Substitutions in a nanobody against RsfS

The target is ribosomal silencing factor RsfS from Moorellales: MSDILDLAQVVAKAALDKKARDVVILKMDDVTIITDYFVLCTATNRTQAQAIAGNIEHEMKDRDLKVLSREGLREATWILLDYGSVVIHIFQEDMRRFYDLETLWGDATKIEVETELIDF

The starting nanobody, numbered sequentially along its chain, is: QVQLQESGGGLVQPGGSLRLSCIASGRTSDIYIMGWFRQVPGKERTFVSGINLDNGSIYYVNSVKGRFTISRDRAKNTVYLQMNSLKPEDTAVYYCAATLRSNLRTYWGQGTQVTVSS

Computed backbone of the complex, before any changes:
Amino acid sequence: MSDILDLAQVVAKAALDKKARDVVILKMDDVTIITDYFVLCTATNRTQAQAIAGNIEHEMKDRDLKVLSREGLREATWILLDYGSVVIHIFQEDMRRFYDLETLWGDATKIEVETELIDF
Amino acid sequence: QVQLQESGGGLVQPGGSLRLSCIASGRTSDIYIMGWFRQVPGKERTFVSGINLDNGSIYYVNSVKGRFTISRDRAKNTVYLQMNSLKPEDTAVYYCAATLRSNLRTYWGQGTQVTVSS
């Protein structure tokens, strides 16, 4: 379980590296058996959404983890990357509000994303 | 299990109108979003419009805003797409889609052809 949380944090940081906004980790293992964590984030446009997805896949590939399925990469209003124990949702703003996953899964614990402090 | 059946496609002149319908059956209580995707041959399916059945919010892709209207009939488990001011670039196979709250996976109907040609 802690290894999977560490993986969710890697994903969240990879999204932040591409300037994703509203990055949230939801702990799903207490509310469903489908996955252990969702990682949600917001992109401002298609190019950024695709860059976030690509950076996440790069980080996962470096760890010998292959995506089980991906959806929505071309239009990129909502990209889903399914790694089994971690599922990533990359939304453009209007789509984030439309799906409203945080309300749908309001019982899931939000995990704070670890961020580097830059003291420069 | 969720099954989706589309209807209402056809051939129409530019500027014309069509109304697509999609009826859902099976485990319909698990559906939290219903909507429409479209696919041009050789390209992936792209989102067109949807309704969040839990909160009532509606989404349109920018290329159809003001021309397409999505609506629902809760009693019939049916979603409609009114397509006005149709353009040749709207030509595609239109798929009804349902997203389940339990797994957040999207399920598709068989599709209905919409052709806009003079």

All structures and binding effects here are computed predictions rather than measurements.

In the binder, Tyr32 of CDR1 hydrogen-bonds to the backbone of target Tyr99 and rests against target Tyr99 and Leu104. Its neighbour Ile33 contacts target Phe98 and Tyr99, and Tyr59 of CDR2 covers target Asp94, Met95 and Phe98. Do Y32N, I33T and Y59F together leave predicted affinity intact? No, it drops sharply, and the variant cannot be placed reliably. Asparagine and threonine probably offer too little nonpolar surface for these helical residues, though no single substitution can be blamed. The starting design remains the baseline.

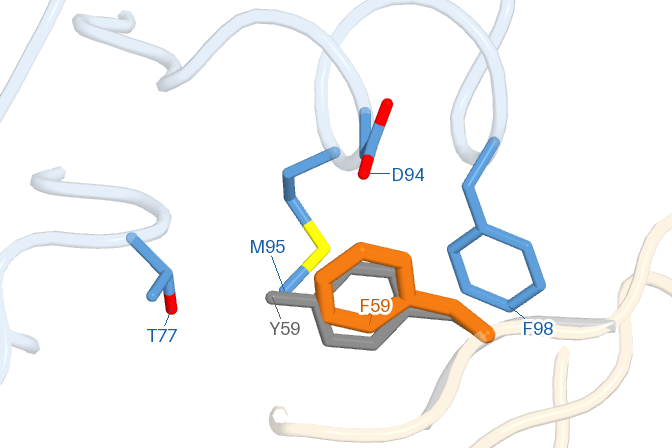
Y59F beside target Thr77, Asp94, Met95 and Phe98, with the variant laid onto the earlier pose, the old side chain gray, the new one orange and target residues blue. Dashes in these pictures mark polar contacts in a single prediction; some don't hold up in repeat predictions, and the text doesn't count them.

The next trial pairs Y32D, removing the ring beside target Tyr99 and Leu104, with S57G at a CDR2 serine that grazes target Phe98. Is the target predicted to gain a stronger partner? No, a weaker one, with no dependable pose, so neither is kept. A charge may suit that nonpolar patch poorly, and glycine may loosen CDR2.

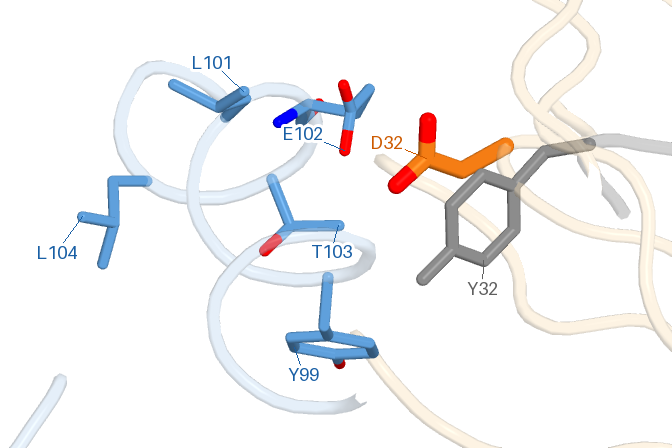
Y32D near target Tyr99, Leu101, Thr103 and Leu104.

Binder Tyr32 lies against target Tyr99 and Leu104, and binder Tyr59 against target Asp94, Met95 and Phe98. Should we expect Y32H with Y59F to boost binding? No, expect little change, and the baseline stands. His32 keeps the backbone hydrogen bond, and both new rings keep the old partners. Binder Glu44 also reaches target Gly72, and binder Leu104 reaches target Trp105. A flat ring appears to meet the main need at both positions.

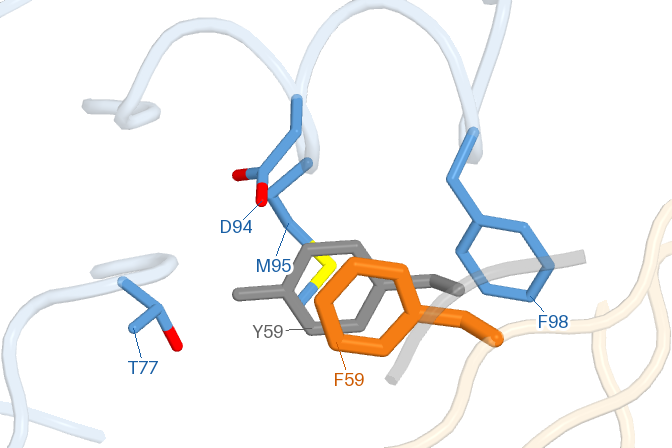
Y59F against target Thr77, Asp94, Met95 and Phe98.

Binder Asn52 in CDR2 touches target Phe98 and hydrogen-bonds to its backbone. How would you characterise the effect of N52Q? Unfavourable: predicted binding suffers, no convincing pose emerges, and Asn52 stays. Glutamine carries the same amide one carbon farther out, which probably overshoots the backbone partner.

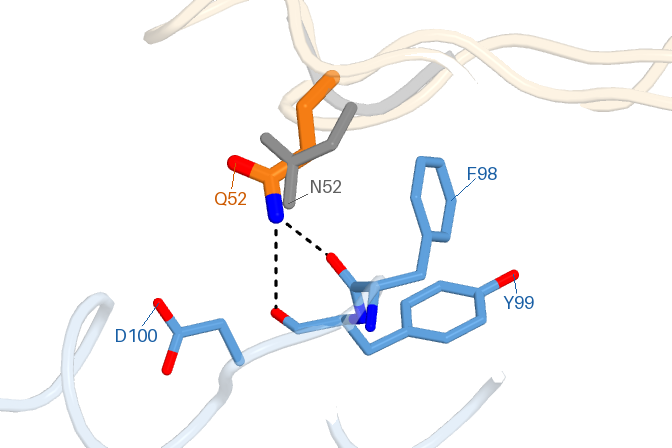
N52Q near target Phe98, Tyr99 and Asp100.

Y32H now comes with S57D and T99V. Binder Tyr32 contacts target Tyr99 and Leu104, while Ser57 only brushes target Phe98 and Thr99 of CDR3 only brushes target Tyr99. Gain, loss, or wash? A predicted gain, and all three enter the baseline. His32 keeps its hydrogen bond and the contact with target Leu104 but no longer packs against Tyr99. Asp57 settles against target Phe98, and Val99 against target Trp78 and Tyr99. The pose shifts, bringing binder framework residues Phe37, Glu44 and Arg45 to target Trp78, Arg70 and Glu71, respectively. Trading threonine's hydroxyl for a methyl plausibly suits the aromatic surroundings, but the credit belongs to the set.

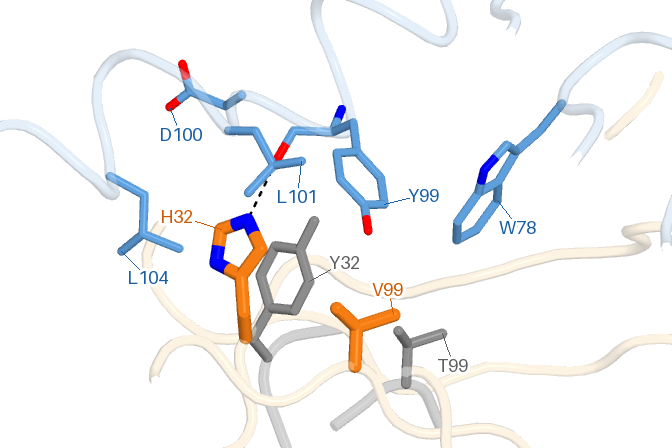
Y32H and T99V among target Trp78, Tyr99, Asp100, Leu101 and Leu104.

Binder Tyr59 now spans target Thr77, Asp94, Met95 and Phe98, with a hydrogen bond to Asp94. What happens to affinity when Y59R is introduced? Predicted affinity falls and the pose becomes uncertain, so the substitution is dropped. Arginine could in principle pair with Asp94, but a flexible, charged chain is probably a poor replacement for a ring over methionine and phenylalanine.

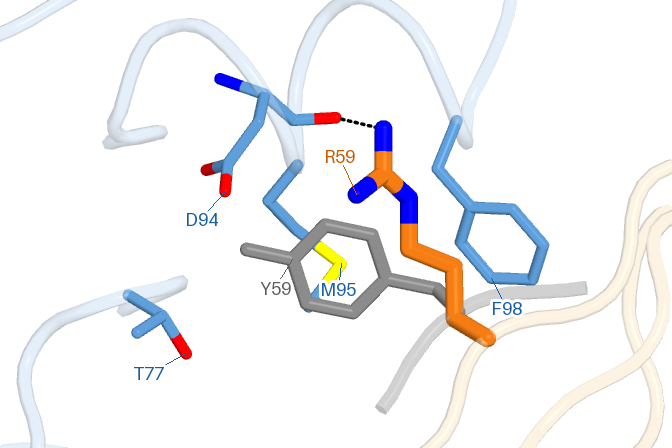
Y59R near target Thr77, Asp94, Met95 and Phe98.

Binder Ile33 nestles against target Phe98 and Tyr99. Does I33M leave predicted affinity intact? No, it drops steeply, with no trustworthy pose, and Ile33 stays. Both residues are hydrophobic, so shape is the likely issue: isoleucine is compact and branched, whereas methionine is longer and more flexible.

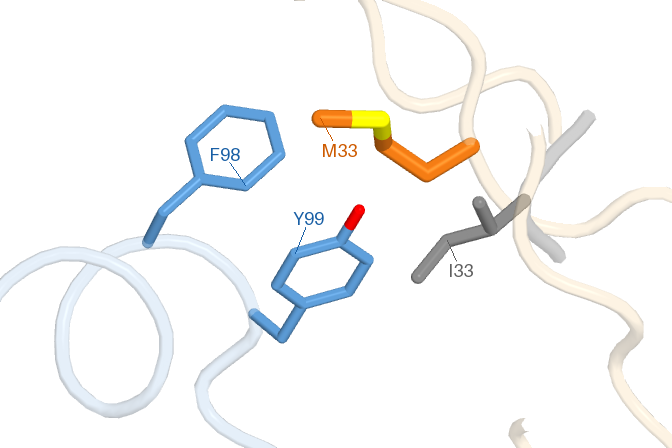
I33M beside target Phe98 and Tyr99.

Binder Thr106 in CDR3 makes only glancing contact with target Leu80. Does T106M give the target a stronger predicted partner than the baseline? Yes, a much stronger one, which becomes the baseline. Met106 lies against target Trp78 and Leu80, both strand residues. Binder His32 also gains target Thr103, Phe37 gains Leu80, and Glu44 gains Leu73. The longer nonpolar chain probably fills space that threonine cannot reach.

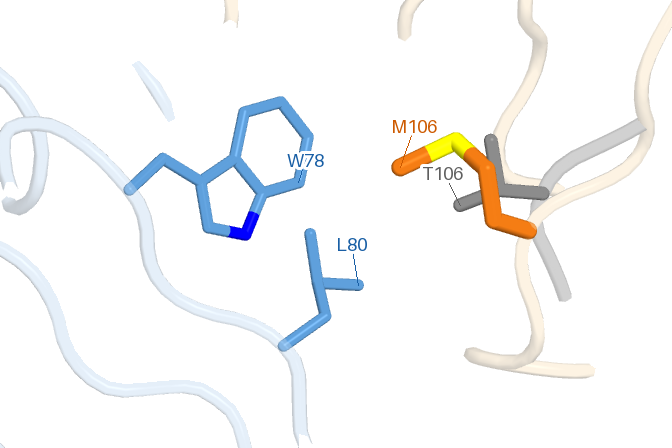
T106M against target Trp78 and Leu80.

Binder Ile51 in CDR2 skims target Phe98, Ser102 in CDR3 skims target Met28, and Tyr59 covers target Thr77, Asp94, Met95 and Phe98. Should we expect I51M, Y59G and S102R to boost binding? No, expect a large decline, and none is kept. The variant has no reliable pose. Losing the entire ring at 59 is the natural suspect, although the other two may contribute.

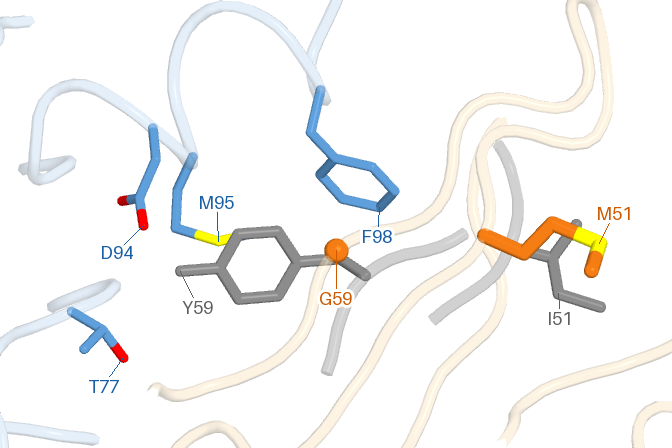
Y59G and I51M near target Thr77, Asp94, Met95 and Phe98.

Binder Asp54 in CDR2 leans on target Thr103, and the Tyr59 side chain hydrogen-bonds to target Asp94. What is the character of D54N together with Y59F? Favourable: predicted binding improves, and both join the baseline. Phe59 keeps the ring's packing without the hydrogen bond, Asn54 scarcely meets Thr103, and binder His32 loses that residue too. The contacts do not explain the gain. Removing a negative charge near an acidic stretch of the target may help, but the two substitutions are not separated.

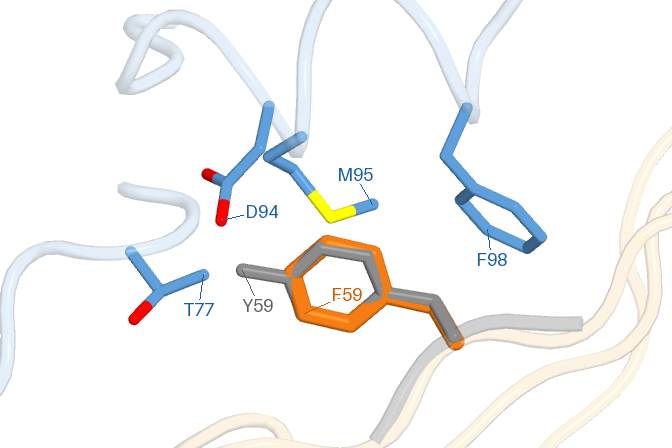
Y59F over target Thr77, Asp94, Met95 and Phe98.

Binder His32 hydrogen-bonds to the backbone of target Tyr99 and touches target Tyr99 and Leu104. Is the reversion H32Y a gain, loss, or wash? A large predicted loss, so His32 stays. Tyr32 keeps those contacts and even adds a hydrogen bond to the backbone of target Asp100, but binder Asp57 loses target Phe98 and binder Leu104 loses target Leu40. Since the two rings seemed comparable in the starting design, the larger one may fit poorly only in the shifted pose.

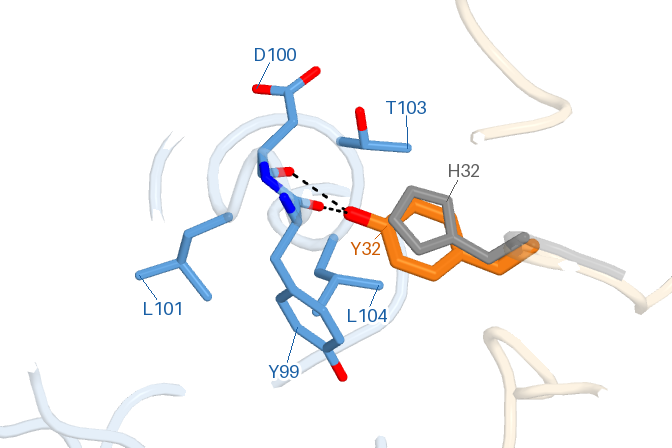
H32Y near target Tyr99, Asp100, Leu101, Thr103 and Leu104.

Binder His32 sits at target Tyr99 and Leu104, Phe59 covers the patch around target Met95, and Asn103 in CDR3 lightly touches target Thr35 and Phe38. What happens to affinity with H32Y, F59Y and N103D? Predicted affinity falls heavily, and the baseline is unchanged. Tyr32 adds target Asp100 and Leu101, Tyr59 regains the bond to target Asp94, and Asp103 grazes target Met28 and Phe38. However, binder Ile33 loses target Trp78, binder Leu104 loses target Leu40, and binder Arg101 loses its salt bridge with target Asp107. H32Y alone causes a large predicted loss, so this trial says little about the other two.

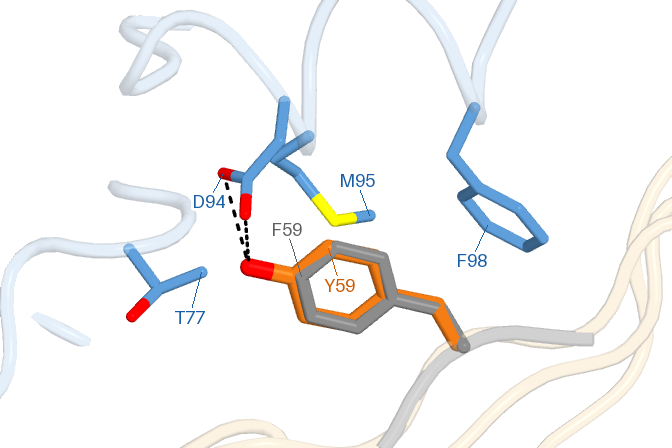
F59Y beside target Thr77, Asp94, Met95 and Phe98.

Binder Arg105 in CDR3 forms a salt bridge with target Asp82 and hydrogen-bonds to target Thr35 and the Gly84 backbone. Does R105I leave predicted affinity intact? No, it drops severely, and Arg105 is retained. Ile105 merely rests on target Ile34, while binder His32, Ile33 and Phe37 lose packing against target Tyr99, Trp78 and Leu80, respectively. Arginine's polar network, which isoleucine cannot supply, probably helps seat the whole binder.

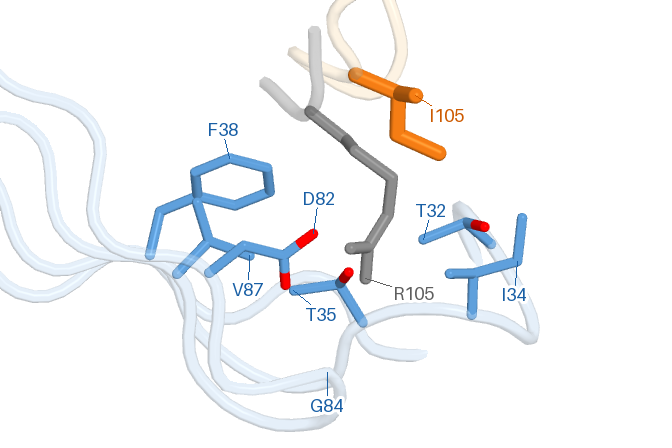
R105I among target Thr32, Ile34, Thr35, Phe38, Asp82, Gly84 and Val87.

Binder Asp57 and Phe59 both contact target Phe98, with Phe59 also covering target Thr77, Asp94 and Met95. Do D57N and F59Y make a stronger predicted partner for the target? No, a far weaker one, and both are discarded. Asn57 draws back from Phe98, while Tyr59 keeps the ring's contacts and bonds to Asp94. These small changes do not account for so large a decline, but the restored hydrogen bond is evidently no guarantee of improvement.

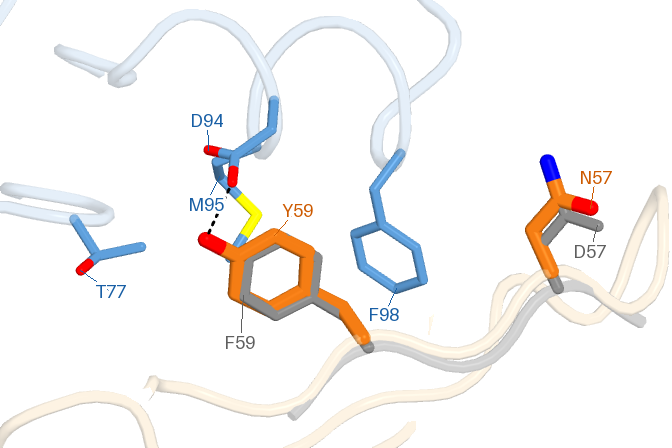
F59Y and D57N near target Thr77, Asp94, Met95 and Phe98.

Binder Arg101 in CDR3 pairs with target Asp107, hydrogen-bonds to the backbone of target Thr103 and lies along target Leu104. Binder Ile51 hardly reaches target Phe98. Should we expect I51F with R101F to boost binding? No, expect a decline, leaving the baseline as it is. Phe51 remains marginal, Phe101 keeps only the contact with target Leu104, and binder Ile33 loses target Trp78. The missing polar bonds are a likely cause, though extra bulk at 51 may also matter.

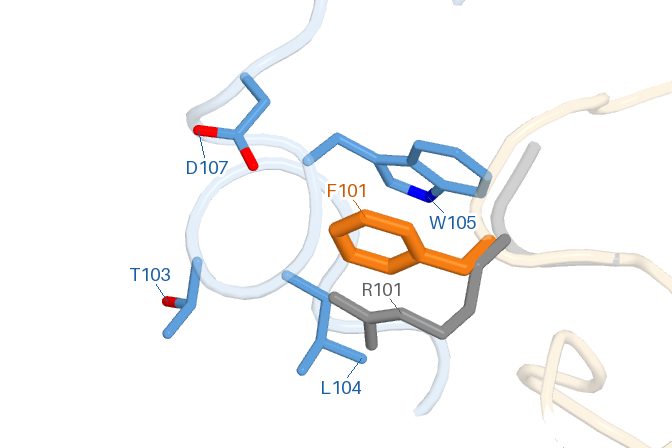
R101F near target Thr103, Leu104, Trp105 and Asp107.

Binder Asn103 has only slight contact with target Thr35 and Phe38. How would you characterise N103V? Strongly unfavourable: predicted binding suffers greatly, and Asn103 stays. Val103 just grazes Phe38, while binder Ile33 loses target Trp78 and binder Leu104 loses target Leu40. Direct contacts explain little here. Asparagine may permit a CDR3 conformation that branched valine disfavours.

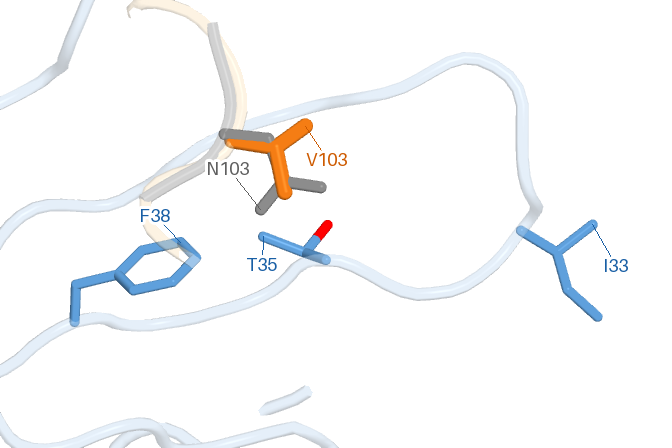
N103V near target Ile33, Thr35 and Phe38.

Binder Phe59 covers the patch around target Met95, and Arg105 pairs with target Asp82. Binder Leu104 in CDR3 sits among target Met28, Phe38, Leu40 and Leu104, its backbone hydrogen-bonded to target His89. Are F59D, L104D and R105Y together a gain, loss, or wash? A large predicted loss, with no credible pose, so none is adopted. Two charges replace nonpolar side chains and a salt bridge becomes impossible, and any of these could be responsible.

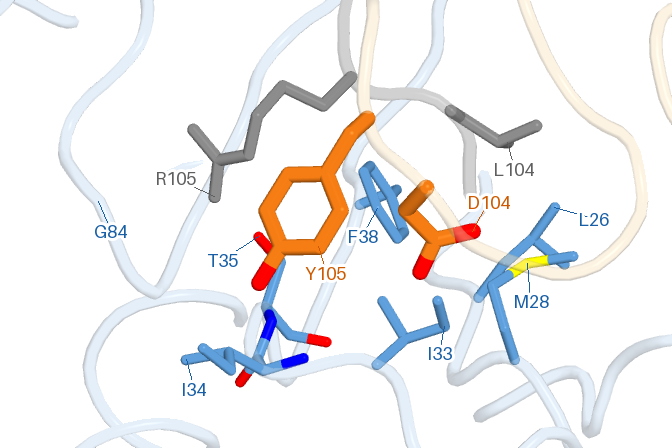
L104D and R105Y near target Leu26, Met28, Ile34, Thr35, Phe38 and Gly84, with the variant laid onto the earlier pose.

The best design overall carries Y32H, D54N, S57D, Y59F, T99V and T106M. It has a confidently modelled interface and is predicted to bind far better than the start.

Its sequence is: QVQLQESGGGLVQPGGSLRLSCIASGRTSDIHIMGWFRQVPGKERTFVSGINLNNGDIFYVNSVKGRFTISRDRAKNTVYLQMNSLKPEDTAVYYCAAVLRSNLRMYWGQGTQVTVSS

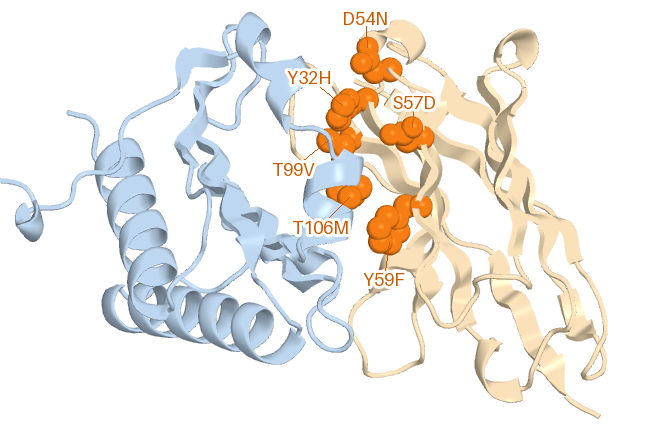
The whole final complex, with the target pale blue, the binder pale orange and side chains that differ from the start as orange spheres.

The predictions favour a binder that covers the target's nonpolar surfaces with closely fitting side chains. Target Trp78 and Leu80 suit methionine at binder position 106, the clearest single gain, supported by Phe37 and, at Trp78, by Val99 and Phe47. Around target Met95, Phe98 and Tyr99, they favour branched Ile33, the short amide of Asn52, histidine at 32 in the final pose, and an aromatic ring at 59, where phenylalanine serves without a bond to target Asp94. Binder Leu104 fills the site at target Met28, Phe38 and Leu40, though it is never tested alone.

Polar anchors surround this core: binder Arg105 at target Asp82, Arg101 at target Asp107, and framework Arg45 at target Glu71. Of these, Arg105 has the most direct support. The predictions argue against lengthening residues 33 or 52, replacing the ring at 59 with a charged side chain, swapping the CDR3 arginines for nonpolar residues, or assuming that a lightly contacting residue such as Asn103 is free to change.